# Side-chain replacements at the interface of a minibinder

The surface covered by the binder comprised a strand near the target's C terminus, a helix near its N terminus, and an acidic stretch of helix and loop. The target was a regulator of ribonuclease activity B domain-containing protein from Gammaproteobacteria, and the binder was a 63-residue miniprotein.

Target sequence: MNSKNIWPEDADGDAFRILEQRDFDFGQSHEIEFSIDFPSWPLTEEQQKLVLDKLPEAKFTELEPEYLEEDDNSGYVSFFIKDKVTYELIVREQKRLSDLFSDMDGYCNSWSVCSPCGG

Starting binder sequence: RIRLAPGGFRVRVARVRVRDPRSGREVVFRFIILREGDRVTIYPRRDNSNRPLALRRVRRFLL

Structure prediction before any mutation:
């Protein structure tokens, strides 16, 4: 079975193949979540202010204990975009967010999309 | 928080950092997580050479 698009041979490209196989509507805007992890959690108040100075739309997300191993951070920073889901956007935003938070040892470790309208 | 409509799905790419206890070096494993209702599929599907430590850390990303 061959994809109708040529996606790069990386983890993000593999995700796009899966989206295509599920008839994801690439022509519509979707909410895209990017997750930024830090070496320690919770962030101090000073660190939280710096996050918001760098990224005013940032959210501080806490995970329920049932999803955590003993040494996991219990939370992370979320950033949401509503846009068409393209490989270029995904790669660009992951790099931008990682670079933006590199002075805090922050790292964009995850992105996700849902298809609720489909959709 | 889960934002999945009935009949919907989520795809997530997660990069999991683990410390190799033998070498002390940090390694990064890449997973794709597909959620369809209560079904969760983790790619690569087979024994994808992820070390047991990496698989333990993937639970954090299942939502």
């Amino acid at each position: 079975m061959n994809s109708k698009n040529i996606w790069p041979e990386d983890a993000d490209g593999d995700a796009f193949r899966i989206l295509e196989q599920r008839d994801f509507d690439f022509g519509q805007s979707h909410e895209i979540e990017f997750s930024i992890d830090f070496p320690s959690w919770p962030l101090t108040e000073e660190q939280q202010k710096l996050v918001l100075d760098k990224l005013p739309e940032a959210k501080f997300t806490e995970l329920e204990p049932e999803y955590l191993e003993e040494d996991d951070n219990s939370g992370y920073v979320s950033f949401f975009i509503k846009d068409k889901v393209t490989y270029e956007l995904i790669v660009r935003e992951q790099k931008r967010l990682s670079d933006l938070f590199s002075d805090m040892d922050g790292y964009c470790n995850s992105w996700s999309v849902c298809s609720p309208c489909g959709g | 928080r889960i934002r999945l409509a009935p009949g919907g799905f989520r795809v997530r790419v997660a990069r999991v950092r683990v410390r190799d206890p033998r070498s002390g070096r940090e390694v990064v494993f890449r997973f794709i997580i597909l959620r369809e209702g209560d079904r969760v599929t983790i790619y690569p599907r087979r024994d994808n050479s992820n070390r047991p430590l990496a698989l333990r850390r993937v639970r954090r990303f299942l939502l």

All structures and outcomes described here were computed, and no affinity was measured. Each mutant was made from, and compared with, the best design at that point, termed the parent sequence.

## The binder's C terminus and first two strands

The replacement L63Q was expected to enhance affinity and was carried forward. The binder's terminal leucine had rested against target Tyr67. Glutamine kept that contact, reached target Leu63 and Glu64, and formed a hydrogen bond to the Glu64 backbone, suggesting that an amide suited this partly polar site. Elsewhere, binder Ile2 gained contacts with target Phe80, Cys114 and Cys117.

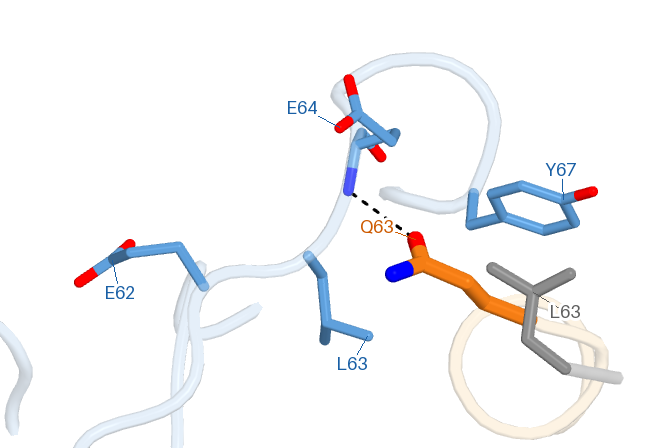
L63Q, with the old side chain in gray, the new one in orange, and target Glu62, Leu63, Glu64 and Tyr67 in blue. Here and below, any dashes link polar atoms that lie close in one sampled model; some don't hold up in repeat predictions, and the text doesn't count them.

I32V left predicted affinity essentially unchanged and was not retained. On the binder's second strand, the shorter valine still met Ala15 and Ile18 of the target helix but no longer reached Asp14, a contact that appeared dispensable.

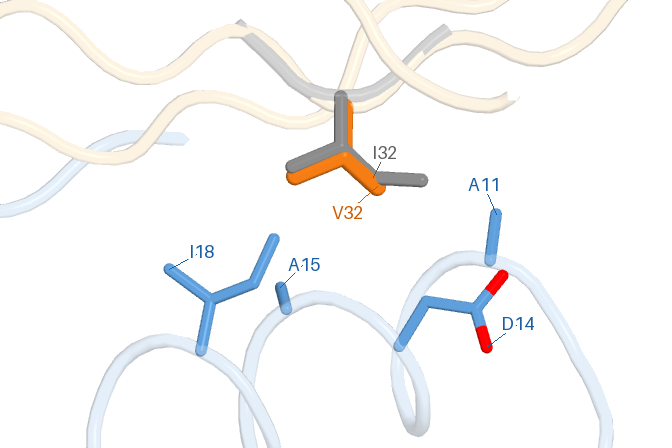
I32V beside target Ala11, Asp14, Ala15 and Ile18.

With V11D/R17W, predicted affinity was far lower, and the binder could not be placed reliably. In the first strand, binder Val11 had lain against target Ala15 and Leu19 while pairing with the Val113 backbone, and binder Arg17 had contacted target Tyr107. Burying a carboxylate in a nonpolar site was a plausible cause, although the replacements were not tested separately.

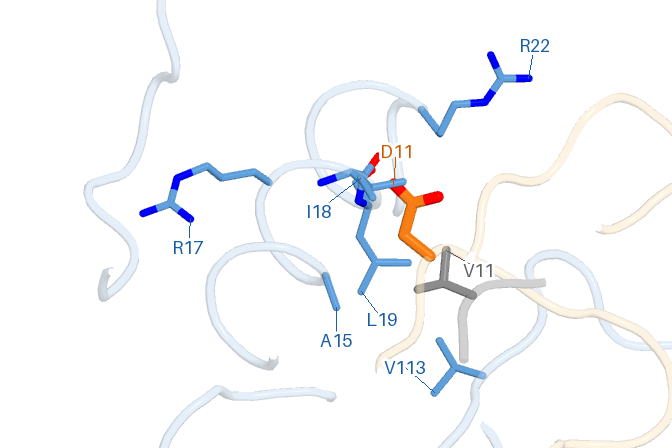
V11D laid onto the parent pose, with target Ala15, Ile18, Leu19 and Val113.

R10Y/Q63L was predicted to be harmful. Tyrosine preserved the contacts of binder Arg10 with target Ser112 and Cys114, and binder Arg12 gained hydrogen bonds. The restored leucine, however, only grazed the target and lost the bond to its Glu64 backbone. That loss agreed with the earlier preference for glutamine, without excluding a cost from tyrosine.

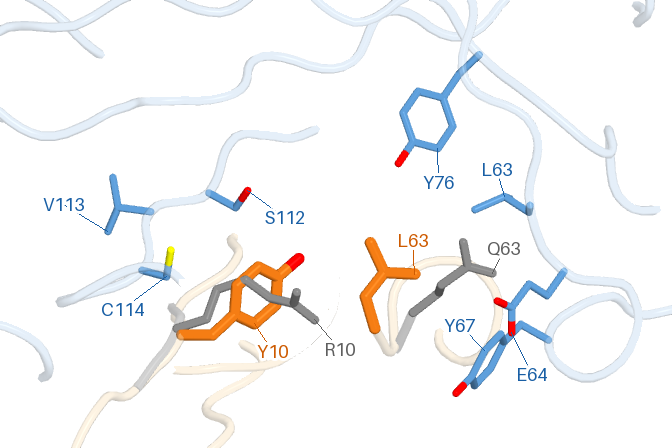
R10Y/Q63L with target Leu63, Glu64, Tyr67, Ser112 and Cys114.

G8A/R30E was predicted to be harmless, and the parent sequence stood. Alanine brought a binder loop into firmer contact with target Pro116, while glutamate on the second strand touched target Ala11 as arginine had. The tolerated charge reversal suggested that binder position 30 did not need a positive charge.

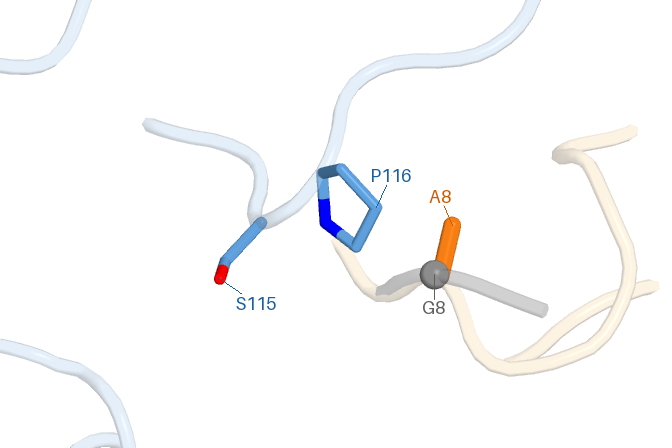
G8A next to target Ser115 and Pro116.

## Around the target's N-terminal helix

The modelled interface improved with R30P/Y43E, which became the parent sequence. Proline maintained the contact with target Ala11, whereas glutamate on the third strand gave up the tyrosine's contact with target Ile18. Binder Ile32 also exchanged target Ala15 for Ala11. These contacts did not explain the gain, and neither replacement could be credited alone.

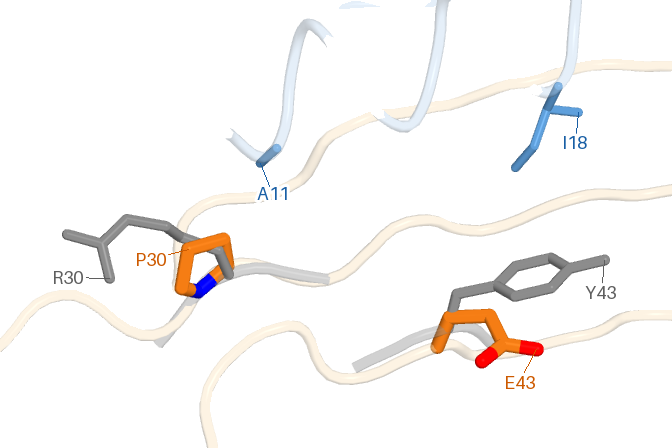
R30P/Y43E with target Ala11 and Ile18.

L4D/R45M was expected to reduce affinity. Both positions lay in binder loops. Aspartate lost the leucine's contact with target Cys114, and methionine, though touching target Ala11 and Asp14, could not reproduce the arginine's salt bridge to Asp14. Either loss may have mattered, and both replacements made the binder less positive against an acidic target.

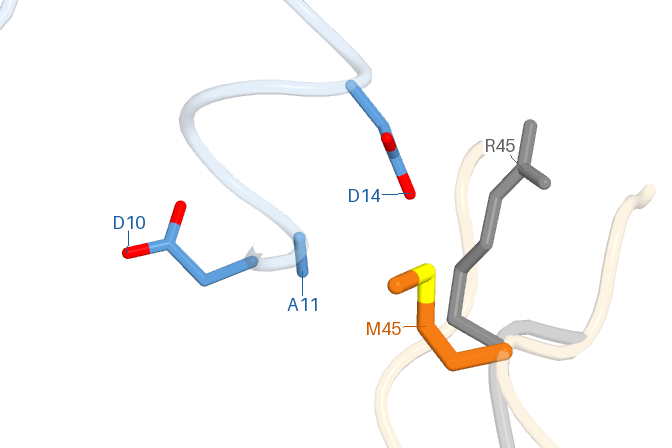
R45M near target Asp10, Ala11 and Asp14.

## Along the target's C-terminal strand

The F61L mutant was less likely to bind, by the model. From the binder helix, phenylalanine had lain across target Asn109 and Ser110, whereas leucine only brushed target Tyr76 and Asn109. Neighbouring binder Leu62 also lost contact with target Tyr67. The broad aromatic ring probably filled a space that leucine could not.

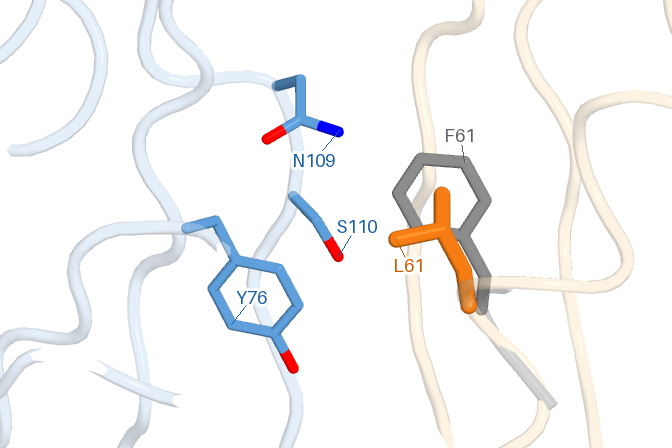
F61L with target Tyr76, Asn109 and Ser110.

With F9G/A14V, the modelled interface deteriorated sharply. Glycine kept the first strand's backbone hydrogen bond to target Ser115 but lost the ring's packing against target Leu19, Arg22 and Phe24. Further along, valine pressed on target Ser110, which alanine had scarcely reached. Lost packing and a more flexible strand offered one explanation, though crowding by valine remained possible.

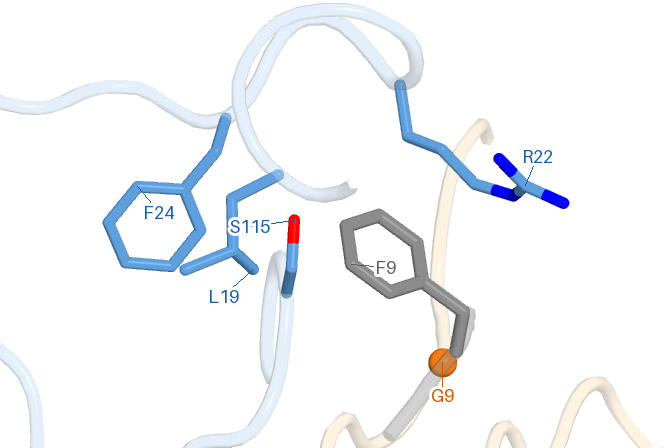
F9G with target Leu19, Arg22, Phe24 and Ser115.

R1Y/V11W was predicted to be very harmful, and the binder adopted a different pose. Tryptophan paired with the backbone of target Ser115 instead of Val113, and left target Ala15 for Phe24. The valine site was probably too small for an indole ring. At the binder's N terminus, tyrosine lost only a marginal contact with target Phe80, although its contribution was not isolated.

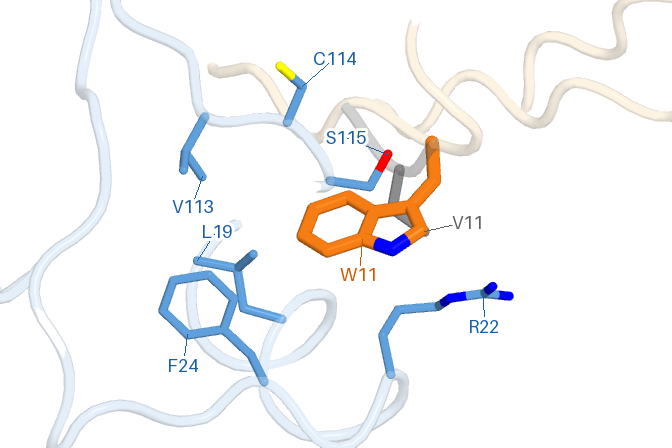
V11W, with the parent binder laid onto the mutant's pose, near target Leu19, Phe24, Val113 and Ser115.

R10L made little difference to predicted affinity and was not adopted. Leucine covered target Ser112 and Cys114 as arginine had, implying that this first-strand position relied more on packing than on charge.

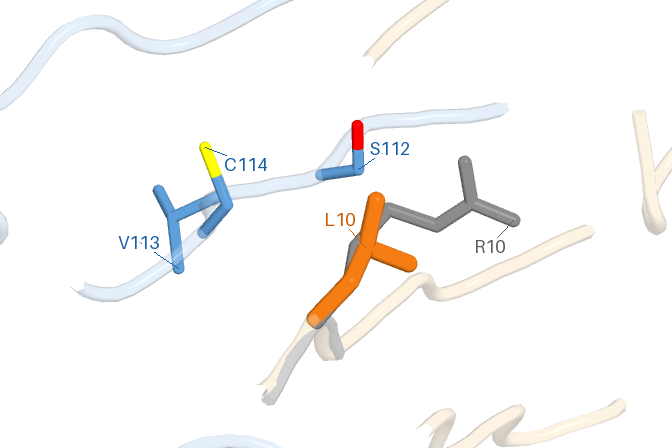
R10L over target Ser112, Val113 and Cys114.

The V13N/R17I mutant was far less likely to bind, by the model, and no dependable arrangement of the complex emerged. Binder Val13 had sat against target Ala11 and Trp111, with its backbone bonded to target Ser110 and Trp111. Asparagine, being polar and a poorer strand former, may have disrupted both packing and pairing. Binder Arg17, beside target Tyr107, was again replaced as well, so its role remained unresolved.

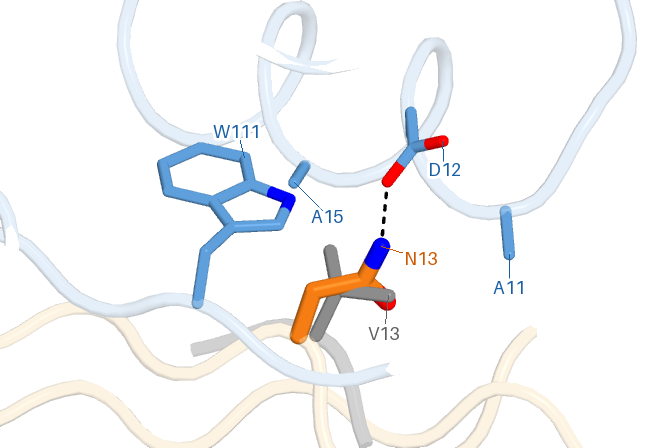
V13N with target Ala11, Asp12, Ala15 and Trp111.

For F9Y/R56Q, predicted affinity was about the same, and the parent sequence was kept. Tyrosine held on to target Arg22 and Ser115 but not Leu19 or Phe24, suggesting that part of the phenylalanine's packing could be spared. In the binder helix, glutamine approached target Glu69 as loosely as arginine had.

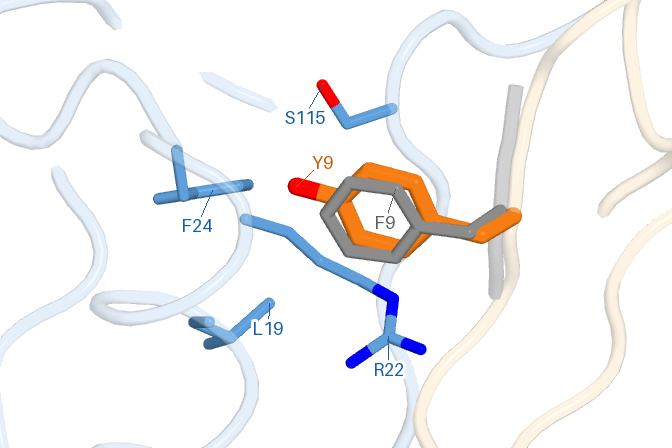
F9Y beside target Leu19, Arg22, Phe24 and Ser115.

## The binder's sheet and its flanking segments

I32V/P44T was predicted to be helpful and became the parent sequence. Valine contacted target Ala11 and Ala15, where isoleucine had met Ala11, Asp14 and Ile18. Binder position 44 made no persistent target contact as either residue, but adjacent Arg45 gained one with target Glu9. Since I32V had been neutral earlier, removing proline may have let this loop settle differently, although the parent sequence had changed in the meantime.

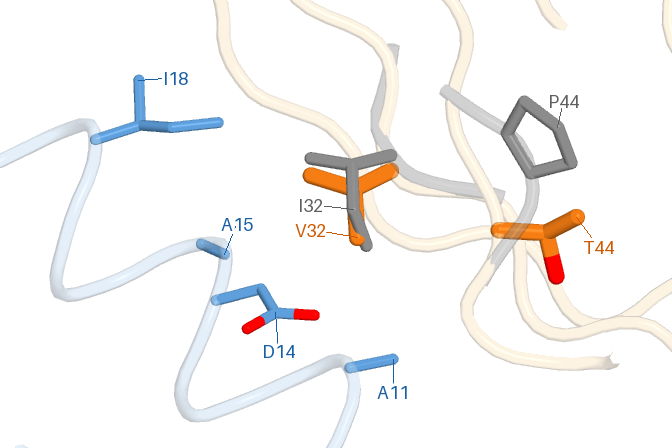
I32V/P44T with target Ala11, Asp14, Ala15 and Ile18.

For R3M/A14N, predicted affinity was lower. Methionine preserved the binder loop's backbone bond to target Gly118. Asparagine, reaching further than alanine, bonded to target Asn109 and touched Ser110, while binder Phe61 lost those same residues and met target Tyr76. Competition with Phe61 may therefore have outweighed the new hydrogen bond, though the lost arginine charge could also have contributed.

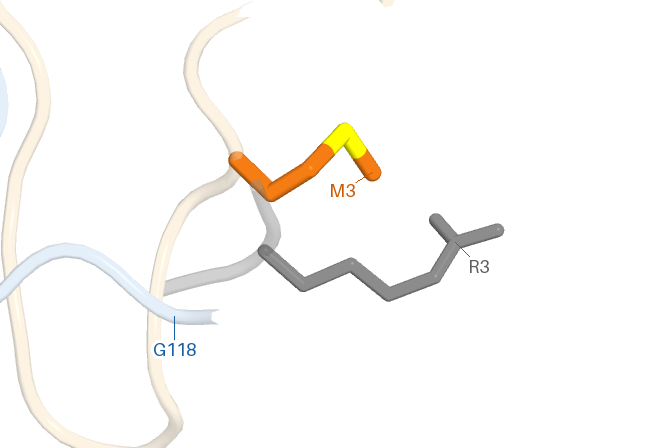
R3M beside target Gly118.

R15W/R60P left the modelled interface no better or worse and was not carried forward. On the first strand, tryptophan exchanged a salt bridge to target Asp12 and a hydrogen bond to Gln94 for packing against those residues and Trp111, keeping the backbone pairing with Asn109. In the helix, proline lost the salt bridge to target Asp37 and bonds to Tyr67 and Asn73, but touched Leu63, Glu69 and Asp72. New packing may have offset the polar losses.

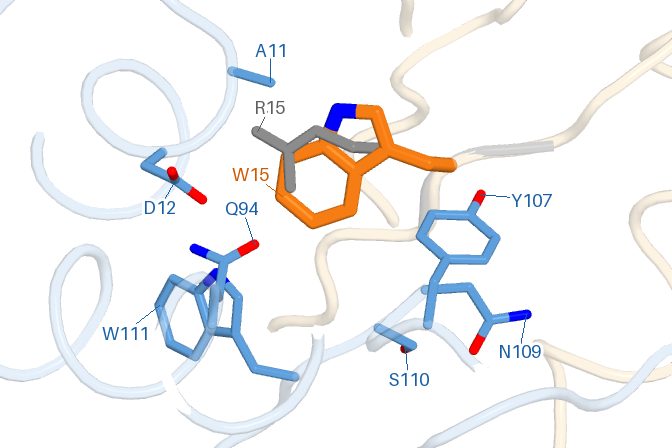
R15W with target Asp12, Gln94, Tyr107, Asn109 and Trp111.

R1M/Q63A was expected to have little effect on affinity, leaving the parent sequence in place. Methionine lost the arginine's hydrogen bond to target Tyr76, and alanine kept only the contact with target Tyr67. The contacts did not explain this tolerance, which suggested that the glutamine's bond to target Glu64 was not essential in this background.

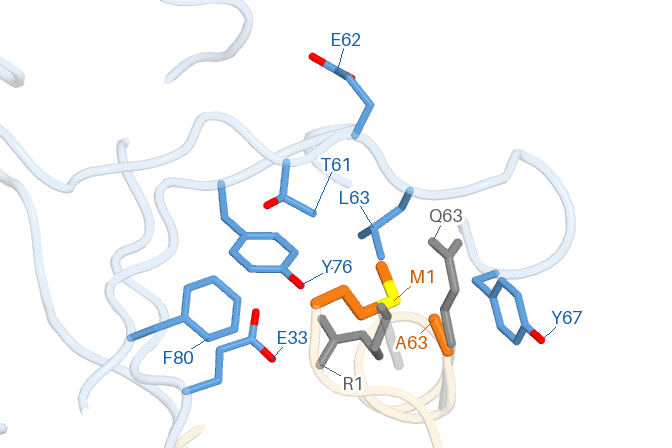
R1M/Q63A with target Glu33, Leu63, Tyr67, Tyr76 and Phe80.

I2L/F9I was predicted to be neutral and was not retained. In the binder's N-terminal loop, leucine kept target Glu31 and traded Cys117 for Glu33, Phe80 and Val113. Isoleucine at binder position 9 preserved only the packing against target Arg22 and the backbone bond to Ser115. An aromatic ring thus seemed unnecessary there, unless the leucine had compensated for its loss.

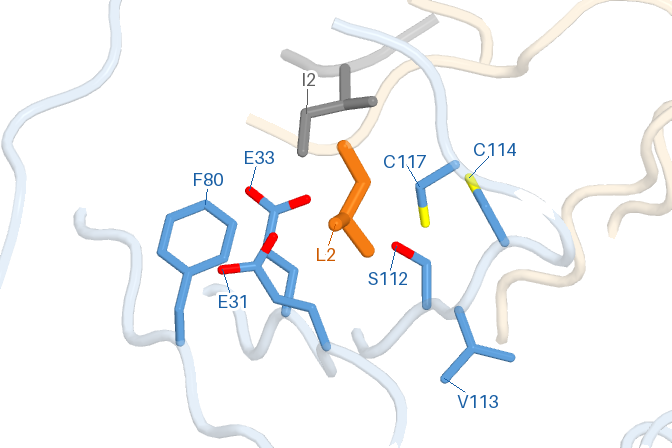
I2L with target Glu31, Glu33, Phe80, Val113 and Cys117.

## The interface as a whole

The best design was the I32V/P44T mutant, which carried R30P/I32V/Y43E/P44T/L63Q relative to the start. Its predicted affinity was far higher than that of the starting binder, and its interface was modelled with confidence.

Final binder sequence: RIRLAPGGFRVRVARVRVRDPRSGREVVFPFVILREGDRVTIETRRDNSNRPLALRRVRRFLQ

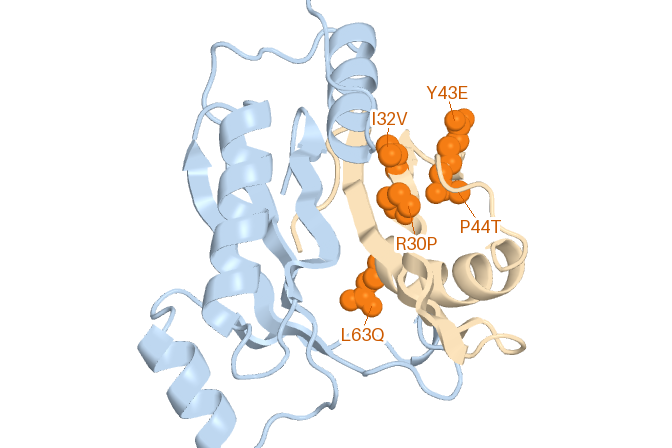
The final complex, with the target in pale blue, the binder in pale orange, and side chains that differ from the start as orange spheres.

The predictions favored a binder strand paired with the target backbone from Asn109 to Ser115. On that strand, they favored compact nonpolar side chains at positions 11 and 13, a substantial one such as phenylalanine, tyrosine or isoleucine at position 9, and alanine at position 14, apparently leaving room for binder Phe61. The preference for phenylalanine over leucine at position 61 was isolated directly, whereas the strand preferences were inferred from paired replacements.

Around this core, the favored binder had Arg45 facing target Asp14, glutamine rather than leucine at its C terminus, and the pairs Pro30 with Glu43 and Val32 with Thr44. Arginine could be replaced at binder positions 10, 15, 56 and 60 in the combinations tested. The changes to avoid, by the model, were aspartate or tryptophan at binder position 11, asparagine at 13, glycine at 9, larger residues at 14 and leucine at 61, with caution also warranted in removing binder Leu4, Arg17 or Arg45.